# Side-chain swaps in a nanobody against a DUF4440 domain-containing protein

The surface covered by this nanobody lies on a DUF4440 domain-containing protein from leotiomyceta. It spans helices, strands and the loops between them, mixing hydrophobic side chains with polar and charged ones. Every structure and effect on binding described here is computed, not measured.

Target sequence: MTSIIQNSSPVDVVKAFIACVRTKDVEHMRKMMHPKATACLIRENEPHFKPLAEAIDPLAKAEQELVEVSWDEVEHIDGEYATVWATWSMHWDGELHQLGSSSYSCWKSPLSGWIILTMSDVARPPNDTVRV

Starting nanobody: QVQLQESGGGLVQPGGSLRLSCAASGSTSSIVTMGWYRQVPGKERELVATITSGGRTKFADSARGRFTISRGNAKNTVYLQMNNLKPEDTAVYYCWSLRLDWPPIDTWGQGTQVTVSS

In silico complex, binder last:
Amino acid sequence: MTSIIQNSSPVDVVKAFIACVRTKDVEHMRKMMHPKATACLIRENEPHFKPLAEAIDPLAKAEQELVEVSWDEVEHIDGEYATVWATWSMHWDGELHQLGSSSYSCWKSPLSGWIILTMSDVARPPNDTVRV
Amino acid sequence: QVQLQESGGGLVQPGGSLRLSCAASGSTSSIVTMGWYRQVPGKERELVATITSGGRTKFADSARGRFTISRGNAKNTVYLQMNNLKPEDTAVYYCWSLRLDWPPIDTWGQGTQVTVSS
Repeated sequence: MTSIIQNSSPVDVVKAFIACVRTKDVEHMRKMMHPKATACLIRENEPHFKPLAEAIDPLAKAEQELVEVSWDEVEHIDGEYATVWATWSMHWDGELHQLGSSSYSCWKSPLSGWIILTMSDVARPPNDTVRV
Repeated sequence: QVQLQESGGGLVQPGGSLRLSCAASGSTSSIVTMGWYRQVPGKERELVATITSGGRTKFADSARGRFTISRGNAKNTVYLQMNNLKPEDTAVYYCWSLRLDWPPIDTWGQGTQVTVSS
């Protein structure tokens, strides 16, 4: 039986990647991304660039229960290329700690199906101020 | 950025005690866990102990019962009390911190040498 996650749409791959945050399954996350995948994280009004593998590796050392949830996904596909936009929240130990938006670019690998090439996001603490 | 500064290492005889300290500075507001790893030359770093901001601790089997870990009042300092030290505890001890920005960010100190020999 084929795994829906491994052969799914770009948005399904992104949501599966996000779901691995809860299980802290960094090995599985790496299989859903290109080895050279890049993250660009906008924090405190500045972009920060690093390999995506480097960004996710510390997850395995977290003791807290971590849950990322996404919504309002928008997917665009042009042949072997796609983008996925999403709004997201991050809870740890049941408390909301971050809100943000992310953009993923994906490539349809002949061998693996859709995999992540880039992830960019912005994050903010929860508060009364709404950011667009 | 987080900077970690360790202190308290040194030479001690078997059965002795040492207390390691680590102070975090910089962007510390989202640090959720601090702790200690150690490394013997030629081997990978291994966990010794961690403590979360809520006070939950975790210990390697080799440390359980002999070591304790605590956070200072400001929660930006962590202490490792090492009792009944053995020659096999000889290693470089690294302070470690984890921030839970998404994606998460960890930081390592420069390390402090602990030597247990008669």

Residues are numbered sequentially along each chain, without an antibody numbering scheme. Each step modifies the running best, initially the starting nanobody, and is compared with it.

## Step 1: P104->L

P104, in the binder's CDR3, rests against target helix residues P58 and L59. Leucine here is predicted to diminish binding, and the swap is dropped. The variant has no reliable docked structure. Leucine is also hydrophobic, so the loop may depend on proline's compact shape or rigid backbone.

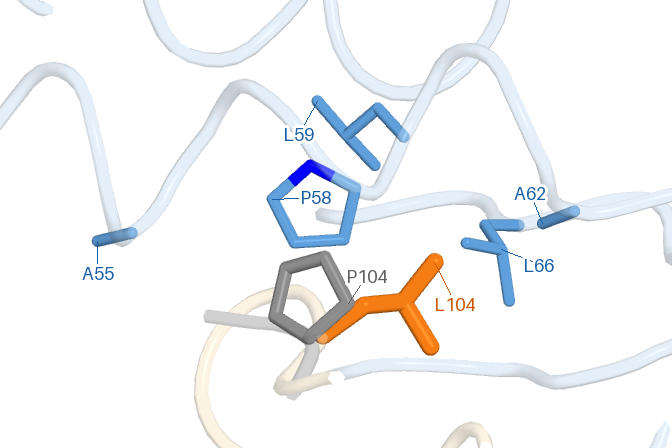
P104->L near target A55, P58, L59, A62 and L66, with the old side chain gray, the new one orange and target residues blue. Here and below, any dashes link polar atoms that lie close in one sampled model; only those that persist from model to model count as bonds in the text.

## Step 2: T33->I/L98->M

The binder's T33, in CDR1, grazes target Q64, while L98, in CDR3, lies against target A62. Together the swaps are predicted to diminish binding, so the starting design stays. The binder cannot be placed with confidence, and the effects of the two swaps cannot be separated.

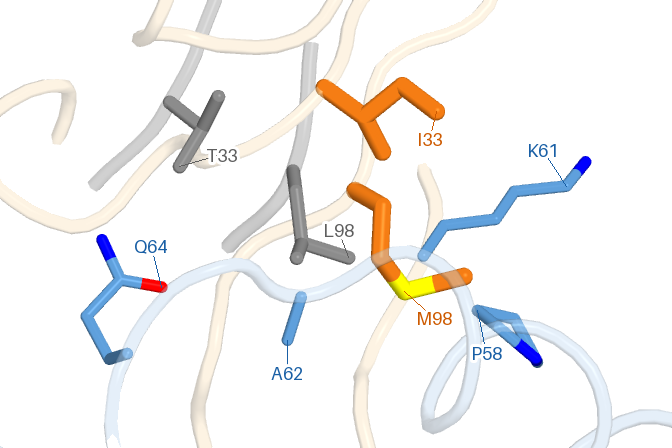
T33->I/L98->M with target P58, K61, A62 and Q64.

## Step 3: L98->W

The binder's L98, which contacts target A62, becomes tryptophan. This is predicted to diminish binding and is not kept. No dependable binding mode emerges, possibly because a rigid double ring is too bulky for the space beside the target loop.

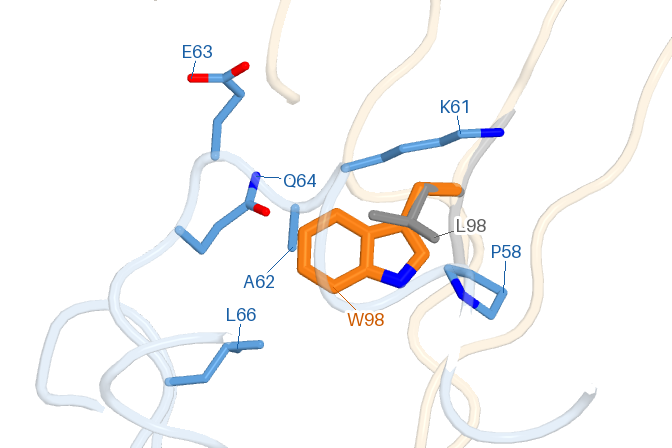
L98->W laid onto the earlier design's pose, with target P58, K61, A62, E63, Q64 and L66.

## Step 4: D101->N

D101, in the binder's CDR3, makes only marginal contact with target Q98. Asparagine is predicted to boost binding greatly, and this variant becomes the running best.

N101 forms a hydrogen bond with target Q98. The amide is about the size of the carboxylate it replaces, but it can donate hydrogen bonds and probably costs less to withdraw from water. CDR2 also engages further: binder T50 hydrogen-bonds to target E63, binder K58 packs against that glutamate, and binder R56 forms a salt bridge with target D93. Binder L100 loses contact with target L66. The gain may therefore reflect a resettling of the wider interface.

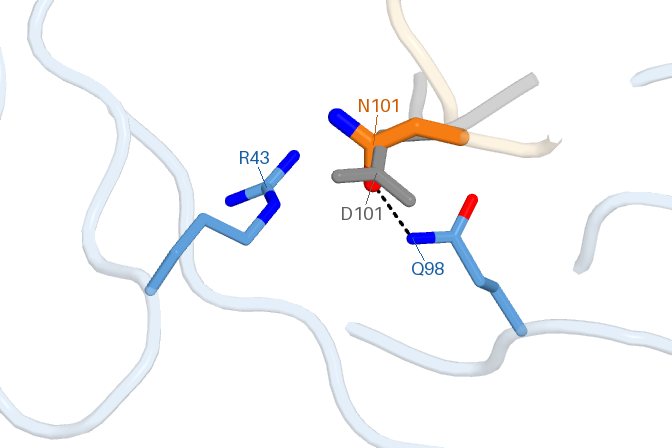
D101->N with target R43 and Q98.

## Step 5: L100->K

In the running best, CDR3 residue L100 lies against the target's W92 and H97. A swap to lysine is predicted to boost binding and is carried forward.

K100 touches the same two rings. Its methylene chain can plausibly stand in for leucine while its positive tip suits a neighborhood that includes target E95, although no salt bridge to that residue appears. Binder Y37 gains contact with target K61 and binder P104 with target L66, while the R56 bridge to target D93 disappears.

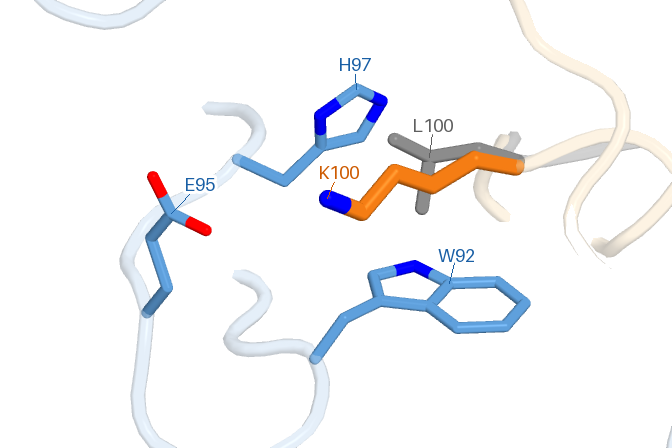
L100->K with target W92, E95 and H97.

## Step 6: T50->V/D106->G

The binder's T50 hydrogen-bonds to target E63, and its D106, in CDR3, touches target P58 and forms a salt bridge with target K61. The pair of swaps is predicted to diminish binding sharply and is discarded. The modelled placement is unreliable. Valine lacks the hydroxyl and glycine the carboxylate, so either lost interaction, or both, could be responsible.

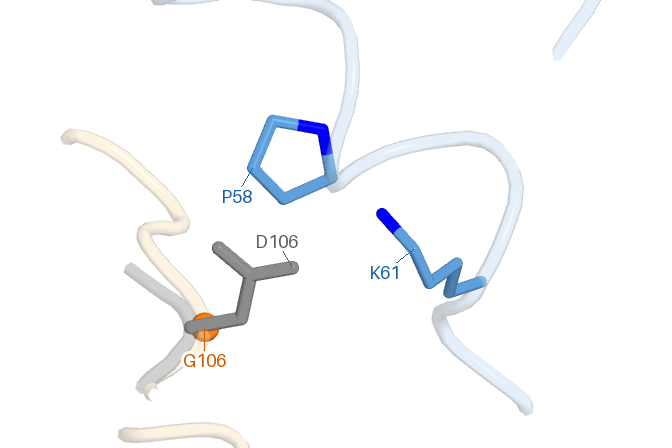
D106->G laid onto the earlier design's pose, with target P58 and K61.

## Step 7: D106->F

Here the binder's D106, which contacts target P58 and pairs with the charge of target K61, changes alone. Phenylalanine is predicted to diminish binding greatly, leaving the running best in place.

The ring still lies against both residues but cannot form the salt bridge. Binder K58 gains a bridge to target E63, and binder P104 loses contact with target P58. Position 106 thus seems to need its negative charge, for which hydrophobic contact is a poor substitute.

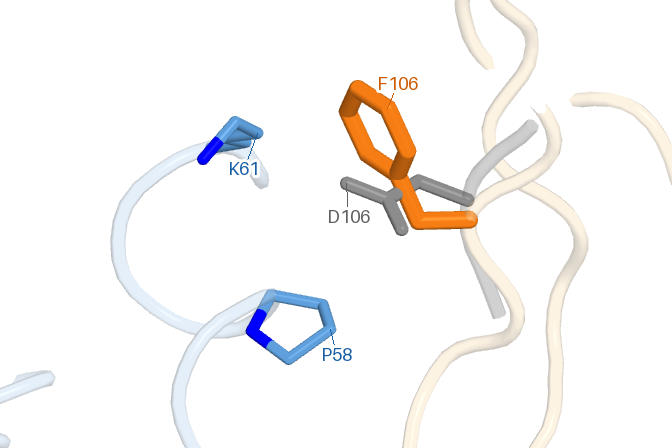
D106->F with target P58 and K61.

## Step 8: T33->I/N101->L

Both binder residues now form hydrogen bonds, T33 with target Q64 and N101 with target Q98. Replacing them is predicted to diminish binding severely, and neither swap is kept. No trustworthy complex results. Hydrocarbon side chains cannot satisfy either glutamine, a plausible cause, though the share of each swap is unknown.

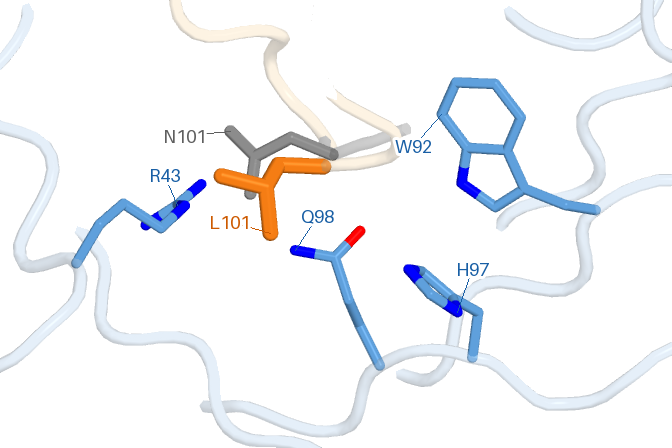
N101->L with target R43, W92, H97 and Q98.

## Step 9: K58->N/W102->F

The binder's K58 lies against target E63. Its W102, in CDR3, nestles among target V21, L59, L66, E68, W88 and M90, hydrogen-bonding to E68 and, through backbone contacts, to R43 and Q98. The combination is predicted to diminish binding and is set aside.

F102 retains the backbone bonds but loses contact with target L59 and L66 and the hydrogen bond to E68, as expected of a smaller ring without an NH group. N58 only brushes target E63, and binder V32 loses a backbone hydrogen bond with target Q64. A less well filled pocket is a likely factor, but neither swap is tested alone.

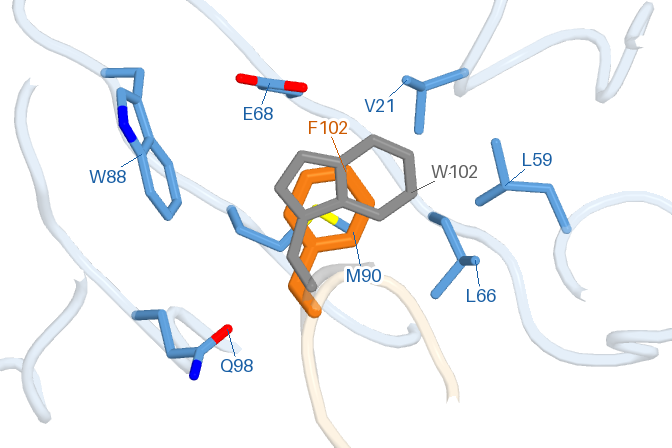
W102->F with target V21, L59, L66, E68, W88, M90 and Q98.

## Step 10: L98->I

The binder's L98, still against target A62, is exchanged for its isomer. Binding is predicted to stay about the same, and leucine is retained. I98 reaches target P58 as well as A62, but binder P104 loses target P58 and binder K58 stops packing against target E63. These shifts may cancel out.

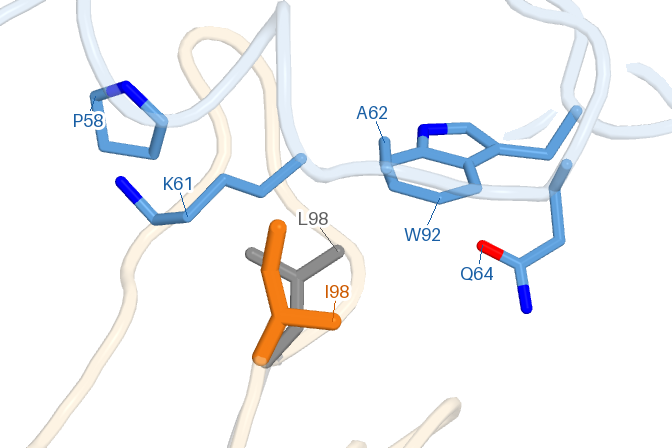
L98->I with target P58, K61, A62, Q64 and W92.

## Step 11: P103->I

P103, in the binder's CDR3, sits against target L41 and A55. Isoleucine is predicted to diminish binding by a wide margin, so proline stays.

I103 contacts target I56 and L59 instead. Neighboring W102 trades target V21, L59 and L66 for L41 and M119, and binder N101 gains a hydrogen bond to target R43. The proline probably holds the loop tip so that the tryptophan seats properly.

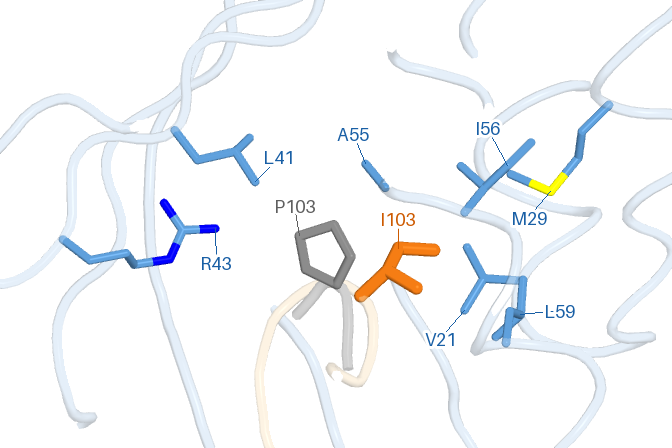
P103->I with target V21, M29, L41, R43, A55, I56 and L59.

## Step 12: R99->D

The binder's R99, in CDR3, scarcely reaches target W92. Reversing its charge is predicted to leave binding essentially unchanged, and the swap is not adopted. D99 is equally peripheral, which may explain the tolerance, although binder P104 loses contact with target L66.

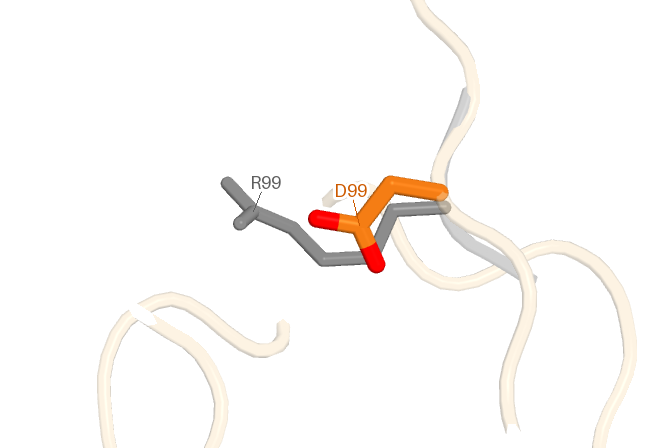
R99->D, with no target residue close enough to be drawn.

## Step 13: V32->T/L98->P

V32, in the binder's CDR1, contacts target Q64 and W92 and shares a backbone hydrogen bond with Q64; binder L98 touches target A62. The two swaps are predicted to diminish binding strongly and are dropped. The binder's position is uncertain. Threonine puts a hydroxyl at a partly hydrophobic contact and proline may distort the CDR3 backbone, so either could contribute.

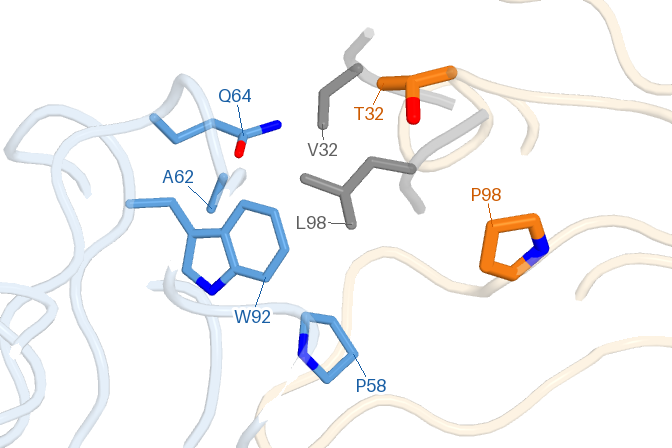
V32->T/L98->P with target P58, A62, Q64 and W92.

## Step 14: R56->H/L98->M

The binder's R56 now only skims target E63, and L98 rests on target A62. This pair is predicted to boost binding, and both swaps enter the running best.

H56 makes no persistent target contact, whereas M98 stretches across target P58, K61 and A62. Binder T52 gains contact with target E63, and binder P104 loses target P58. Flexible methionine may follow this surface better than leucine, but it cannot take sole credit. It also appears in the unfavorable pair of step 2, so the accompanying swap or the surrounding sequence seems to matter.

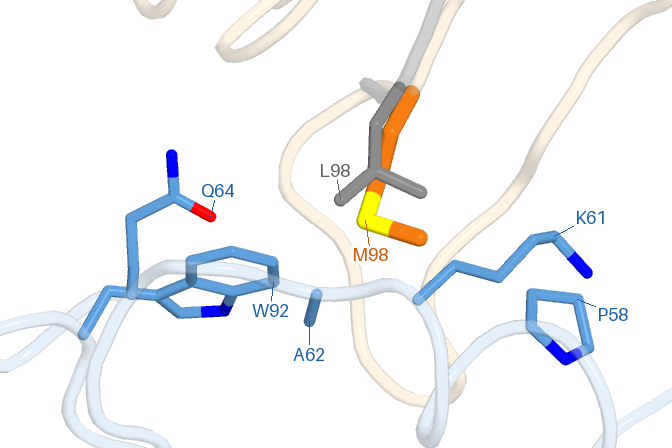
L98->M with target P58, K61, A62, Q64 and W92.

## Step 15: K100->D

The binder's K100 lies against target W92 and H97. Aspartate is predicted to diminish binding drastically, and lysine is kept.

The nanobody docks differently, with D100 touching target H48 and forming a salt bridge and a backbone hydrogen bond with target K50. A short acidic side chain probably cannot cover the two rings as leucine and lysine do, and may be repelled by target E95.

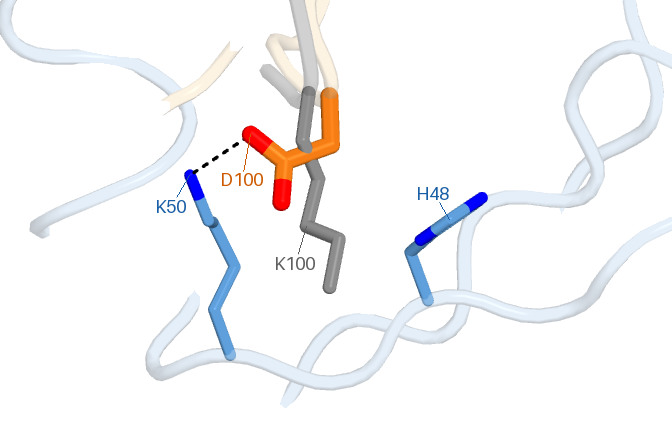
K100->D with the old binder laid onto the new pose, beside target H48 and K50.

## Step 16: P103->Y/P104->A

The binder's P103 contacts target L41 and A55, and P104 contacts target L59, L66 and W92. Swapping both is predicted to diminish binding greatly, so the running best stands. No credible docking is found. As with the single swaps at these positions, the loop tip may lose its shape.

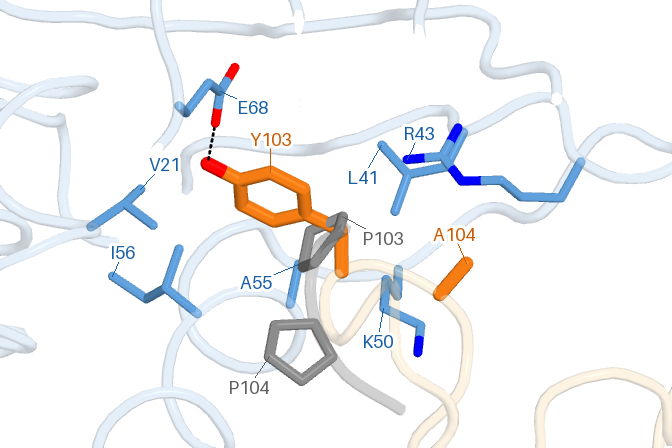
P103->Y/P104->A with target V21, L41, R43, K50, A55, I56 and E68.

## The overall best design

The best design comes from step 14 and carries R56->H/L98->M/L100->K/D101->N. Its interface is modelled with confidence, and it is predicted to bind far better than the starting nanobody.

Final nanobody: QVQLQESGGGLVQPGGSLRLSCAASGSTSSIVTMGWYRQVPGKERELVATITSGGHTKFADSARGRFTISRGNAKNTVYLQMNNLKPEDTAVYYCWSMRKNWPPIDTWGQGTQVTVSS

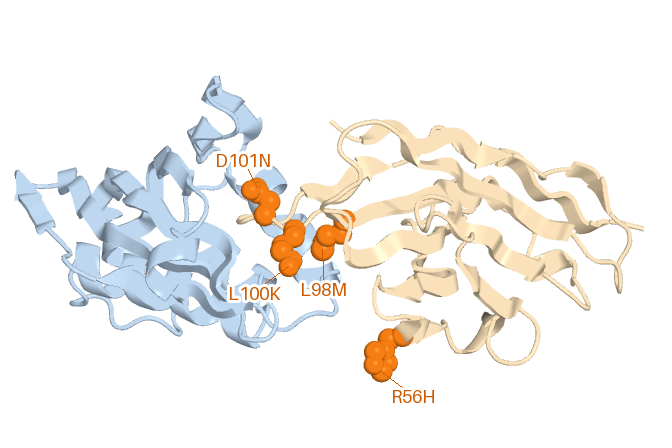
The final complex, with the target pale blue, the binder pale orange and side chains that differ from the start as orange spheres.

## What this target wants from a binder

The predictions favor a CDR3 tip with tryptophan at 102, filling the target's hydrophobic pocket and hydrogen-bonding to its E68, followed by prolines at 103 and 104. Binder position 101 is best served by a neutral amide, which in the final model bonds to target R43 and Q98. Position 100 prefers a long side chain against target W92 and H97, with lysine ahead of leucine, and position 106 an acid facing target K61.

Position 98 accepts medium-sized hydrophobic residues, with methionine favored in the company of H56. Binder V32 and the hydroxyls of T33 and T50 engage target Q64 and E63 and seem worth keeping, though they are changed only in pairs. Position 99 tolerates charge reversal in the one design tested, but R99 forms a salt bridge with target E44 in the final model.

The predictions argue against replacing either proline, placing an acid at 100 or 101, putting tryptophan at 98, or trading the charge at 106 for hydrophobic bulk.